# Side-chain swaps in a minibinder against a Flavobacterium glyoxalase superfamily protein

The target was a Flavobacterium protein of the glyoxalase/bleomycin resistance protein/dioxygenase superfamily. Its site consisted mainly of β-strands, with aromatic side chains flanked by charged ones.

Target sequence, possibly a single domain: MFLRVARHTNDLERIENFYVDVLGFERLGGFEHHNNYDGVFIGKPGLEWHFEFTQSQVVAKHTFDEDDVMVLYPKTIVDYDKLVHKLTQHNITVIPSLNPFWNENGKMIQDPDGYRIVISPLKAVISEIE

Starting minibinder of 65 residues: MFTFTVDGYEVIAKPWKRKGEDYYRLYVYDENGEEVIKAWYLKLPEEIIREMAADDLYEHYIYSQ

Folding the sequences together gives this model.
């Protein structure tokens, strides 16, 4: 099953730069639509899932619940450590989770739209699995 | 550079480099020759670009007409 996670934003460049420069995703593509939506596709080549962020003339309303989270599992401990280092380099604040499980098993952050993301080492291995 | 059509729309794909990355820049024209969409994709094999662009054109433009 393929997955596209589509989200509306009020600042396409800001959200794009966060997912690319901080979280290490790639710009897969995008579009500029006359009199409608501009969008960007963000993910990694070869994955069966990616993000789409769109911006239009309509203001996005973001009312995320504090328990609404996306969990990202780096594949290796090296990848996890690199990502945590990137958070520090970009002054990204680690915040407490209402679910105490994530305080013990990851690092919770917010993207520029306020959506909560957990970076978790729970599925990471020391090296890539064959 | 290559060209193709999607449901009567002409698409022109040109090599485009931005910040050290290779892309295709796509220009999409309607039957009257008016540009209706600009798109871009990571520089992948041409057949992959045709499939992705067709799907996205249908989703974001053609089905909303």
């Amino acid at each position: 099953m393929f997955l596209r996670v589509a989200r509306h934003t009020n600042d396409l460049e800001r959200i794009e730069n966060f997912y690319v420069d901080v979280l290490g995703f790639e710009r897969l593509g995008g579009f500029e639509h006359h009199n409608n939506y501009d969008g960007v596709f963000i993910g990694k080549p070869g994955l069966e899932w990616h993000f789409e962020f769109t911006q239009s003339q309509v203001v996005a309303k973001h009312t995320f619940d504090e328990d609404d989270v996306m969990v990202l599992y780096p594949k290796t401990i090296v990848d996890y450590d690199k990502l945590v280092h990137k958070l520090t380099q970009h002054n990204i604040t680690v915040i407490p989770s209402l679910n105490p499980f994530w305080n013990e098993n990851g690092k919770m952050i917010q993207d520029p739209d306020g959506y909560r993301i957990v970076i978790s080492p729970l599925k990471a291995v020391i090296s890539e699995i064959e | 550079m290559f060209t193709f059509t999607v449901d009567g729309y002409e698409v022109i794909a040109k090599p485009w480099k931005r910040k050290g990355e290779d892309y295709y820049r796509l220009y999409v024209y309607d039957e009257n020759g008016e540009e209706v969409i600009k798109a871009w994709y990571l520089k992948l094999p041409e057949e992959i670009i045709r499939e992705m662009a067709a799907d996205d054109l249908y989703e974001h433009y053609i089905y909303s007409q």

In the starting model, the binder's fourth strand and the following loop formed backbone hydrogen bonds with target L28, G30 and E32, while its helix faced target R4, F31, H33, F41 and E52. All structures and binding changes were computed by structure prediction, not measured in the laboratory. Each trial applied one or more swaps to the template, the best design up to that point. Residues belong to the binder unless marked as the target's.

## 1. I48T

With I48T in place, the binder was predicted to roughly match the template. Neither isoleucine nor the smaller, polar threonine made a lasting target contact from this helix position, which probably explains the indifference. The swap was not kept.

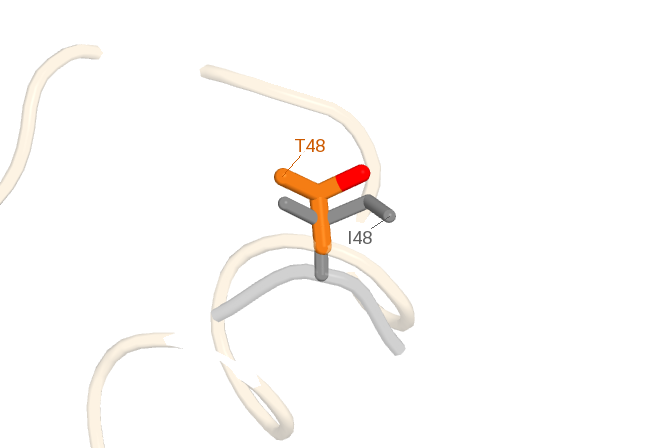
I48T, with the old side chain gray and the new one orange; target residues, blue in close-ups, are too distant to be drawn here. Here and below, any dashes link polar atoms that lie close in one sampled model; the text goes by what most predictions agree on, which may be fewer bonds.

## 2. R25L

For the R25L variant, the predicted affinity held about steady. R25, on the third strand, had formed a salt bridge with target E32, whereas the uncharged leucine found no consistent partner. The bridge appeared dispensable in this setting, and the template was unchanged.

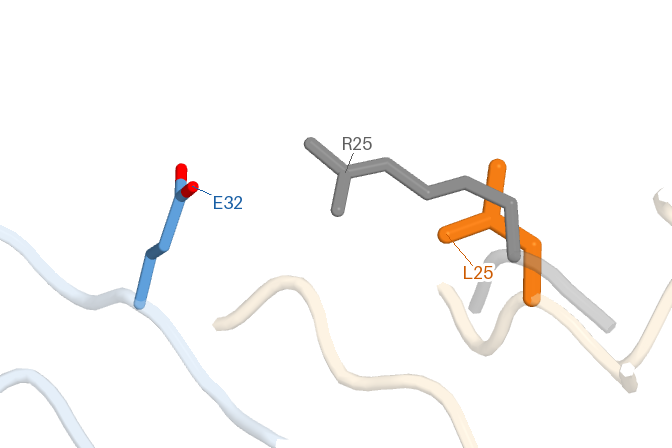
R25L beside target E32.

## 3. R25I, I37V and Y41K

With R25I, I37V and Y41K, the computed affinity for the target fell. In the template, R25 paired with target E32, while I37 and Y41, on the fourth strand, lay against target H33 and F41 respectively. The variant could not be placed reliably and was discarded. Trading an aromatic contact for a charged lysine was a plausible cost, but no swap was isolated.

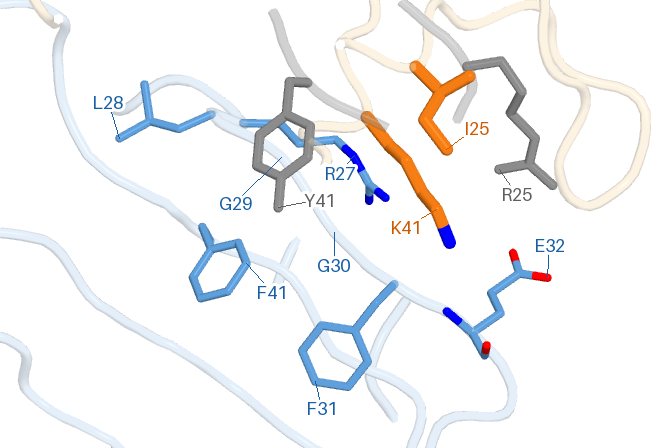
Y41K and R25I with target R27 through E32 and F41.

## 4. A39D

The A39D variant was predicted to lose affinity. A39, in the middle of the fourth strand, had rested against target F31; with aspartate, no dependable binding arrangement emerged. A carboxylate is costly to shield from water and probably suited this nonpolar neighbour poorly. The swap was dropped.

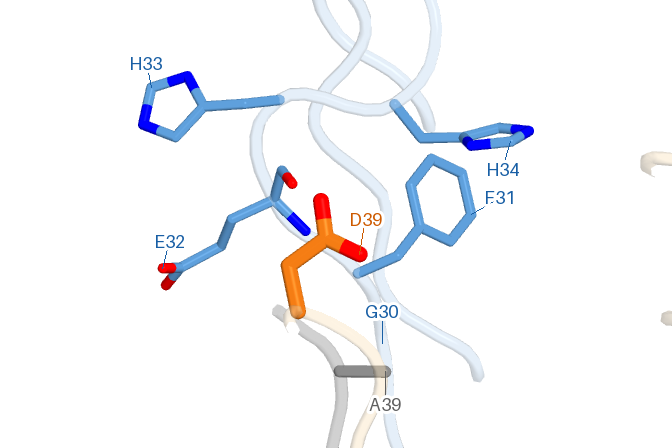
A39D with target G30, F31, E32, H33 and H34.

## 5. A39F

Predicted binding with A39F improved greatly. Both residues contacted target F31, so the partner was the same, but a phenyl ring offers much more nonpolar surface than a methyl group. Fuller packing against the target's ring was the likely benefit. This variant became the template.

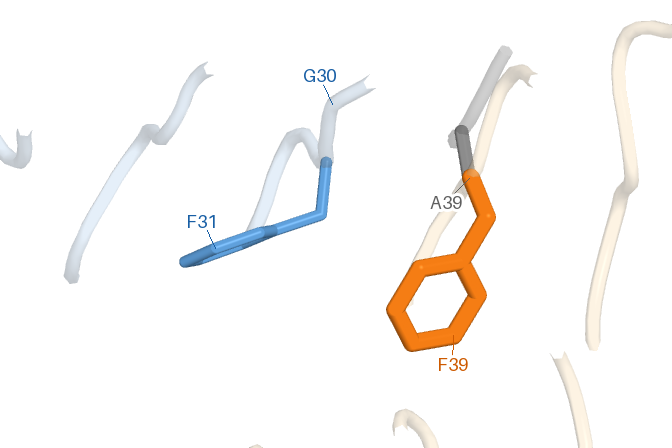
A39F next to target G30 and F31.

## 6. K19R, Y23I and K38R

With K19R, Y23I and K38R in place, the binder was predicted to underperform the template by a wide margin. Loop residue R19 remained near the like-charged target R27, but gained packing against target E13 and salt bridges to target E13 and E16. On the third strand, I23 lost the tyrosine's glancing contact with target R27, which L42 now touched. Position 38 kept its backbone bond to target E32. These mostly favourable-looking changes did not explain the loss, and none was kept.

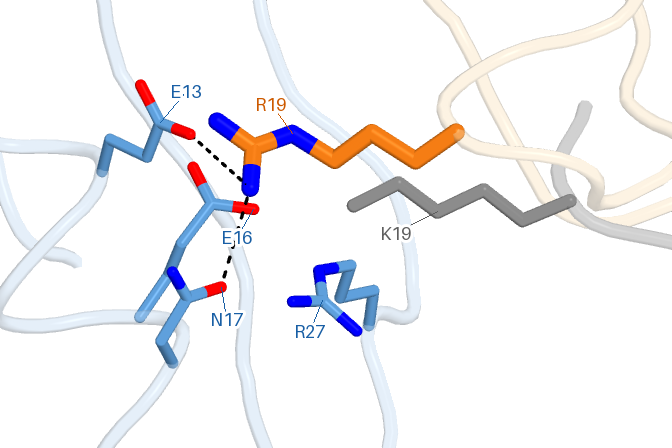
K19R with target E13, E16, N17 and R27.

## 7. E59R

For the E59R variant, the modelled affinity declined. This helix position faced opposite charges: glutamate formed a salt bridge with target R4 while lying close to target E52. Arginine reversed the arrangement, pairing with target E52 and lying against the like-charged target R4. Each residue thus mixed attraction with repulsion, and the balance here apparently favoured glutamate, which stayed.

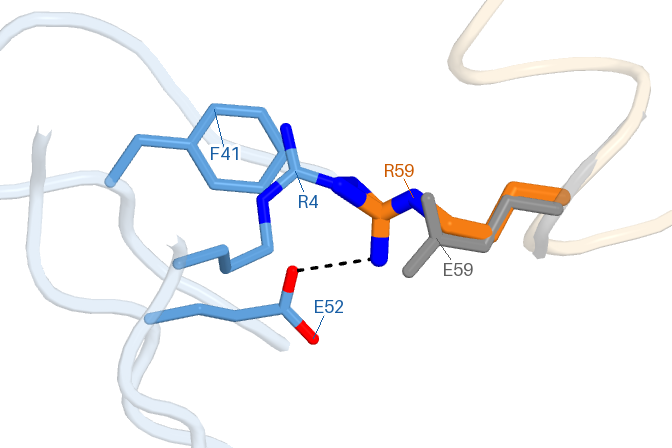
E59R with target R4, F41 and E52.

## 8. K38V, L42Q and E59R

With K38V, L42Q and E59R, the predicted affinity rose. V38 preserved the backbone bond to target E32, and valine generally suits strands. In the loop, Q42 retained leucine's packing and backbone bond with target L28, adding a hydrogen bond to target E26 and contact with target R27. R59 again paired with target E52, while D56 lost its salt bridge to target R4 and H60 its hydrogen bond to target E52.

All three swaps entered the template. Since E59R alone had been unfavourable, the gain presumably depended on one or both of its companions.

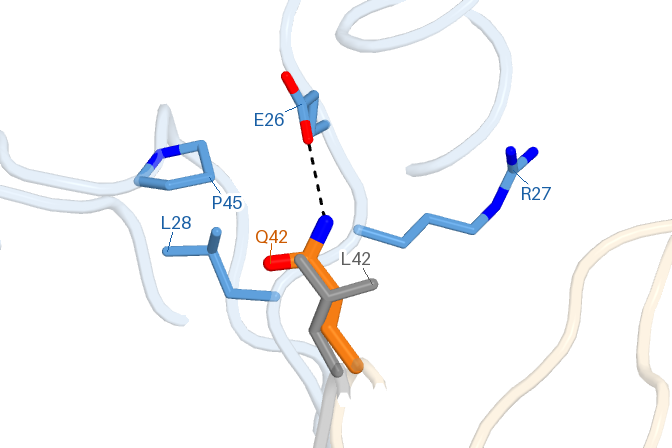
L42Q with target E26, R27, L28 and P45.

## 9. I37N

The I37N variant lost affinity in the prediction. Asparagine still lay against target H33, and D56 recovered its salt bridge to target R4, so no missing contact accounted for the result. Isoleucine, which was retained, may have offered a better nonpolar surface or better support for the strand.

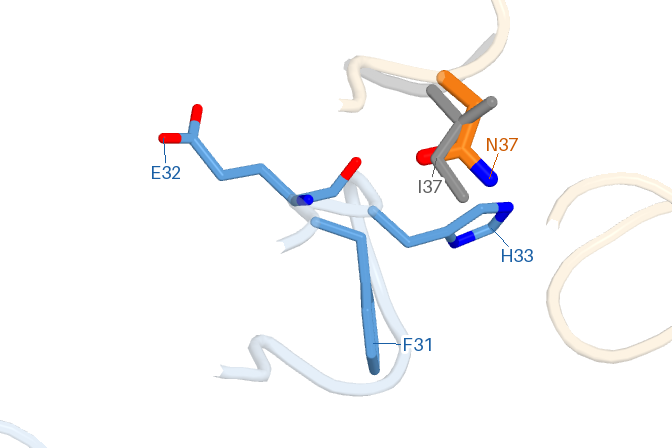
I37N alongside target F31, E32 and H33.

## 10. R25K

Computed binding with R25K worsened sharply. Lysine preserved the positive charge but did not sustain arginine's salt bridge to target E32. Leucine had lost the same bridge without evident cost in trial 2, so that loss alone was an insufficient explanation; either the altered template or lysine itself may have mattered. R25 stayed.

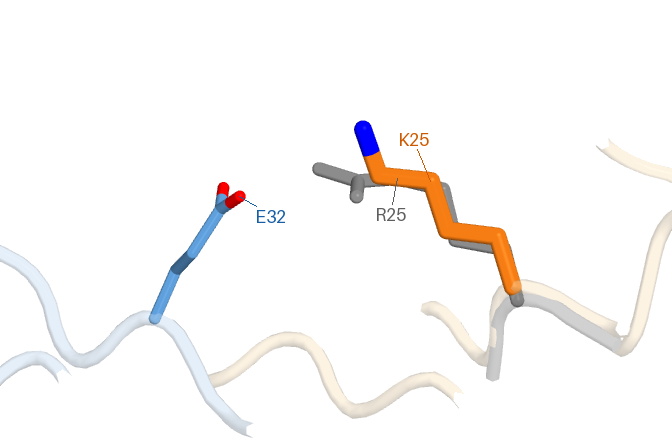
R25K beside target E32.

## 11. F39V, Y41I and H60L

With F39V, Y41I and H60L in place, the binder fell far short of the template in predicted binding. F39 and the helix residue H60 had contacted target F31, and Y41 target F41. Once all three rings gave way to aliphatic side chains, the complex could not be modelled with confidence. Lost aromatic packing was a possible cause, though the individual effects were inseparable. The set was discarded.

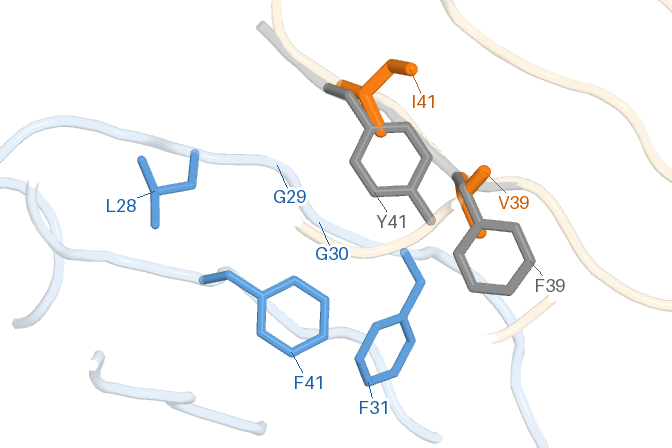
F39V and Y41I with target L28 through F31 and F41.

## 12. F39Q

For the F39Q variant, the expected affinity declined. Glutamine only grazed target G30 and F31, where phenylalanine had packed against the latter. I37 gained contact with target F31, evidently without compensating. The result supported a preference for nonpolar bulk here, and F39 remained.

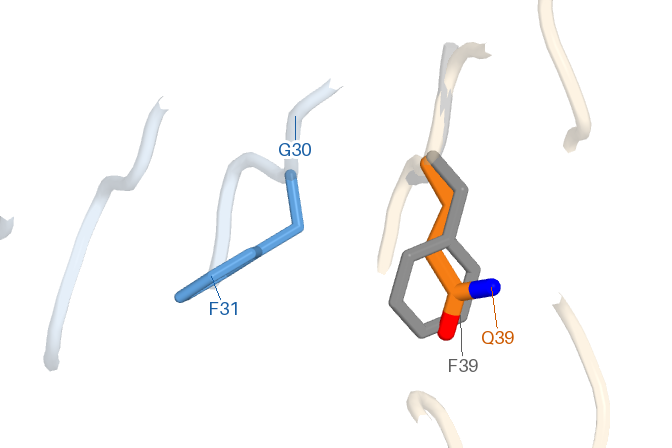
F39Q next to target G30 and F31.

## 13. H60V

With H60V, the modelled affinity for the target rose. Valine took over histidine's contact with target F31, and I37 now reached that ring too. Histidine had already lost its hydrogen bond to target E52 in trial 8, so a compact hydrophobic residue may have fitted better than a polar ring lacking that partner. The swap was carried forward.

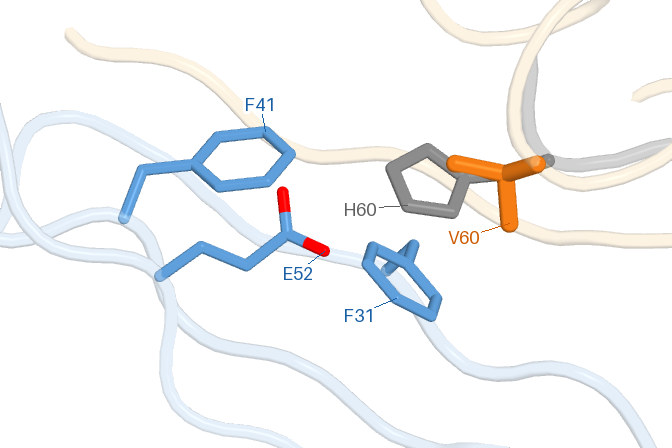
H60V with target F31, F41 and E52.

## 14. Y41S

The Y41S variant suffered a large loss of predicted affinity. Tyrosine had rested against target F41, whereas the short serine merely brushed target L28 and G29. A hydrogen bond in the template between E35 and target H34 also disappeared. The ring probably supplied reach and surface that serine could not, and Y41 was retained.

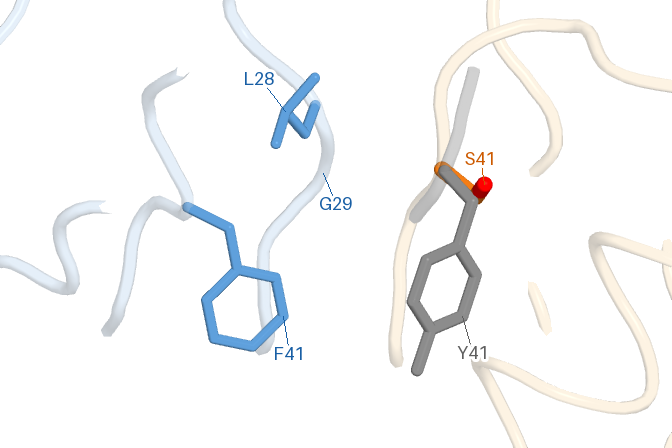
Y41S with target L28, G29 and F41.

## 15. F39Y, Q42I and R59Q

Binding with F39Y, Q42I and R59Q was predicted to worsen greatly. The swaps added a hydroxyl to the ring facing target F31, removed the amide suited to bonding with target E26, and neutralised the partner of target E52. Any of these could have contributed, but without a trustworthy placement the new contacts were unknown. The template stood.

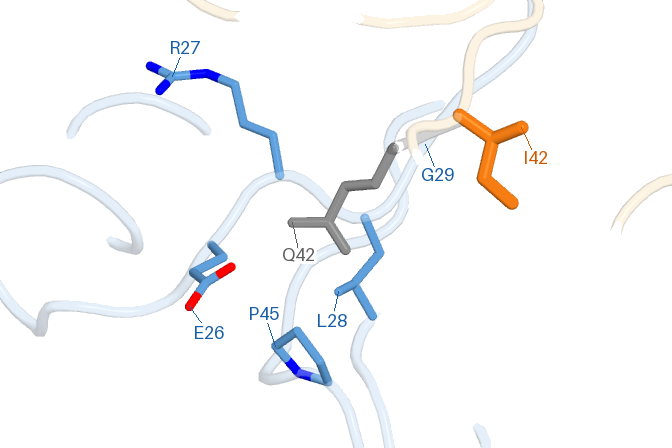
Q42I, with the variant superimposed on the earlier design's pose, near target E26 through G29 and P45.

## 16. E35Q, I37T and W40Y

With E35Q, I37T and W40Y in place, the binder greatly underperformed the template in the prediction. On the fourth strand, Y40 kept the backbone bond to target G30 and still covered target G29 and G30, but lacked tryptophan's contacts with target R27 and V40. T37 exchanged packing against target F31 and H33 for a hydrogen bond to the backbone of target E32. Loop residue 35 now held target H34 through a backbone hydrogen bond.

Elsewhere, K19 traded packing against target R27 for a hydrogen bond to target N17, Y23 bonded to the backbone of target R27, and D56 paired with target R4. The added polar contacts apparently could not replace the lost packing, although no single swap could be blamed. None was kept.

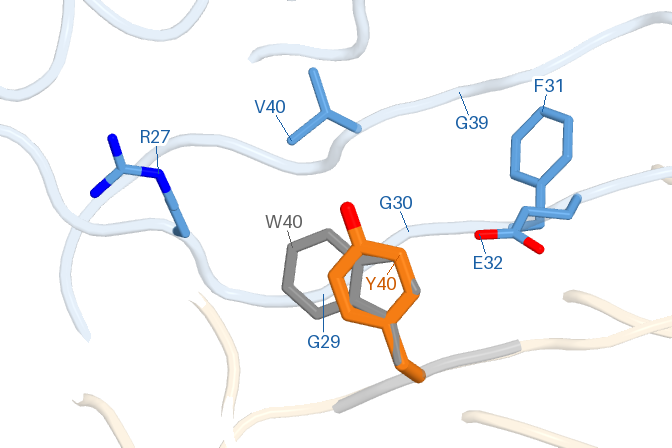
W40Y with target R27, G29 through E32, G39 and V40.

## 17. V38K, Q42L and R59E

For the variant with V38K, Q42L and R59E, the computed affinity declined steeply. These swaps undid trial 8 with V60 now present. The backbone bonds survived, and E59 and D56 both paired with target R4, but E59 again lay near the like-charged target E52. L42 lacked glutamine's contacts with target E26 and R27; K19 also lost its packing against target R27, and E35 its bond to target H34. This supported V38, Q42 and R59 as a group, and they stayed.

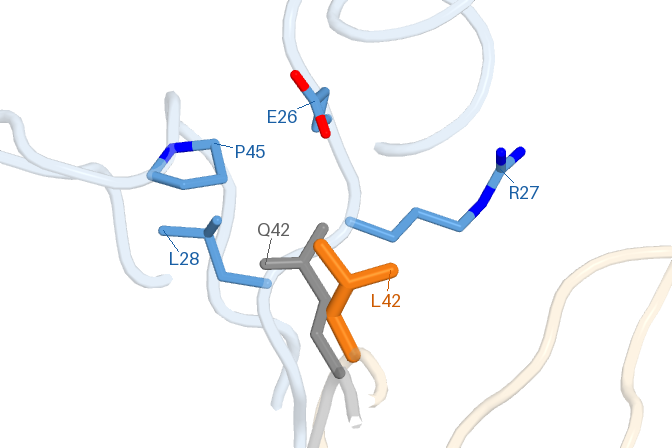
Q42L with target E26, R27, L28 and P45.

## 18. E35R

With E35R, the predicted affinity stayed about where it was. Glutamate's hydrogen bond to target H34 was lost, and arginine made no persistent contact in its place. This loop interaction therefore seemed to contribute little. The template was left unchanged.

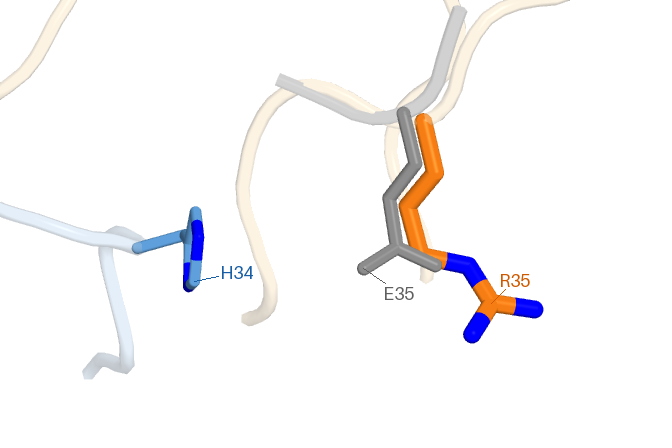
E35R beside target H34.

## 19. D56Y

The D56Y variant was predicted to lose a great deal of affinity. Aspartate had lain against target F41 from the helix, whereas tyrosine only skimmed target F31. Packing was also lost between K19 and target R27, R59 and target R4, and V60 and target F31. Such dispersed losses suggested that the bulky ring disturbed the seating of the binder. The swap was rejected.

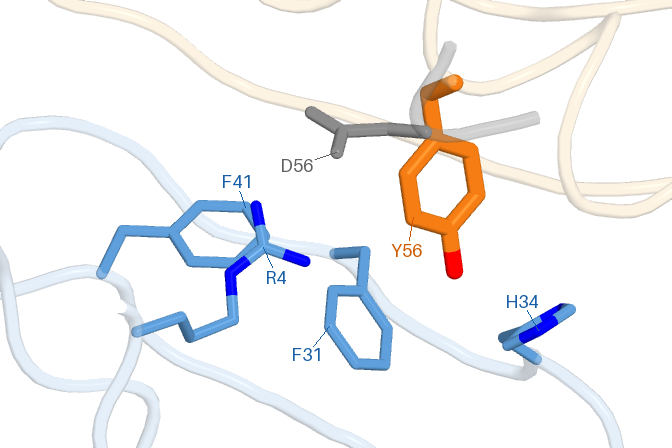
D56Y with target R4, F31, H34 and F41.

## The final design and the target's preferences

The best design was the template established in trial 13, carrying K38V, A39F, L42Q, E59R and H60V. It was predicted to bind far better than the starting design, and its interface was modelled with confidence.

Final sequence: MFTFTVDGYEVIAKPWKRKGEDYYRLYVYDENGEEVIVFWYQKLPEEIIREMAADDLYRVYIYSQ

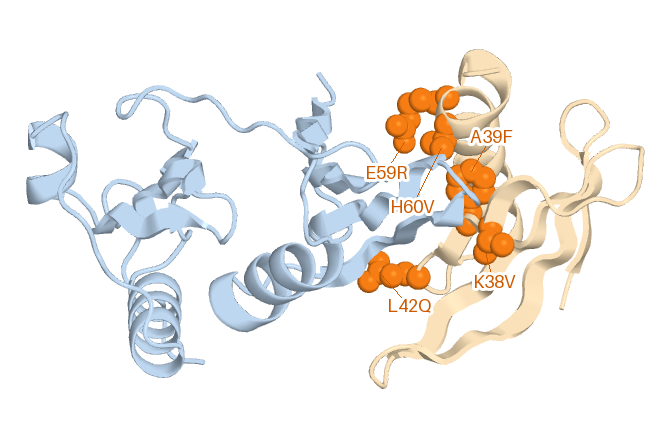
The whole final complex, with the target pale blue, the binder pale orange and the side chains that differ from the start as orange spheres.

The predictions favoured a binder that paired its backbone with target L28, G30 and E32 and covered the neighbouring surface with aromatic rings: F39 against target F31, W40 across target R27, G29, G30 and V40, and Y41 against target F41. Single swaps supported F39 and Y41, whereas W40 was changed only in combination. Hydrophobic, β-branched residues at 37 and 60 completed the packing around target F31.

Around this core, the predictions favoured V38, Q42 and R59 together, with the glutamine bonding to target E26 and the arginine pairing with target E52, although R59 introduced alone was unfavourable. Arginine was preferred to lysine at 25, despite the early tolerance of leucine, while positions 35 and 48 were indifferent to the single swaps tried. On this computed evidence, the changes to avoid were polar or charged replacements for the packing residues at 37, 39 and 41, and a bulky ring in place of the small D56.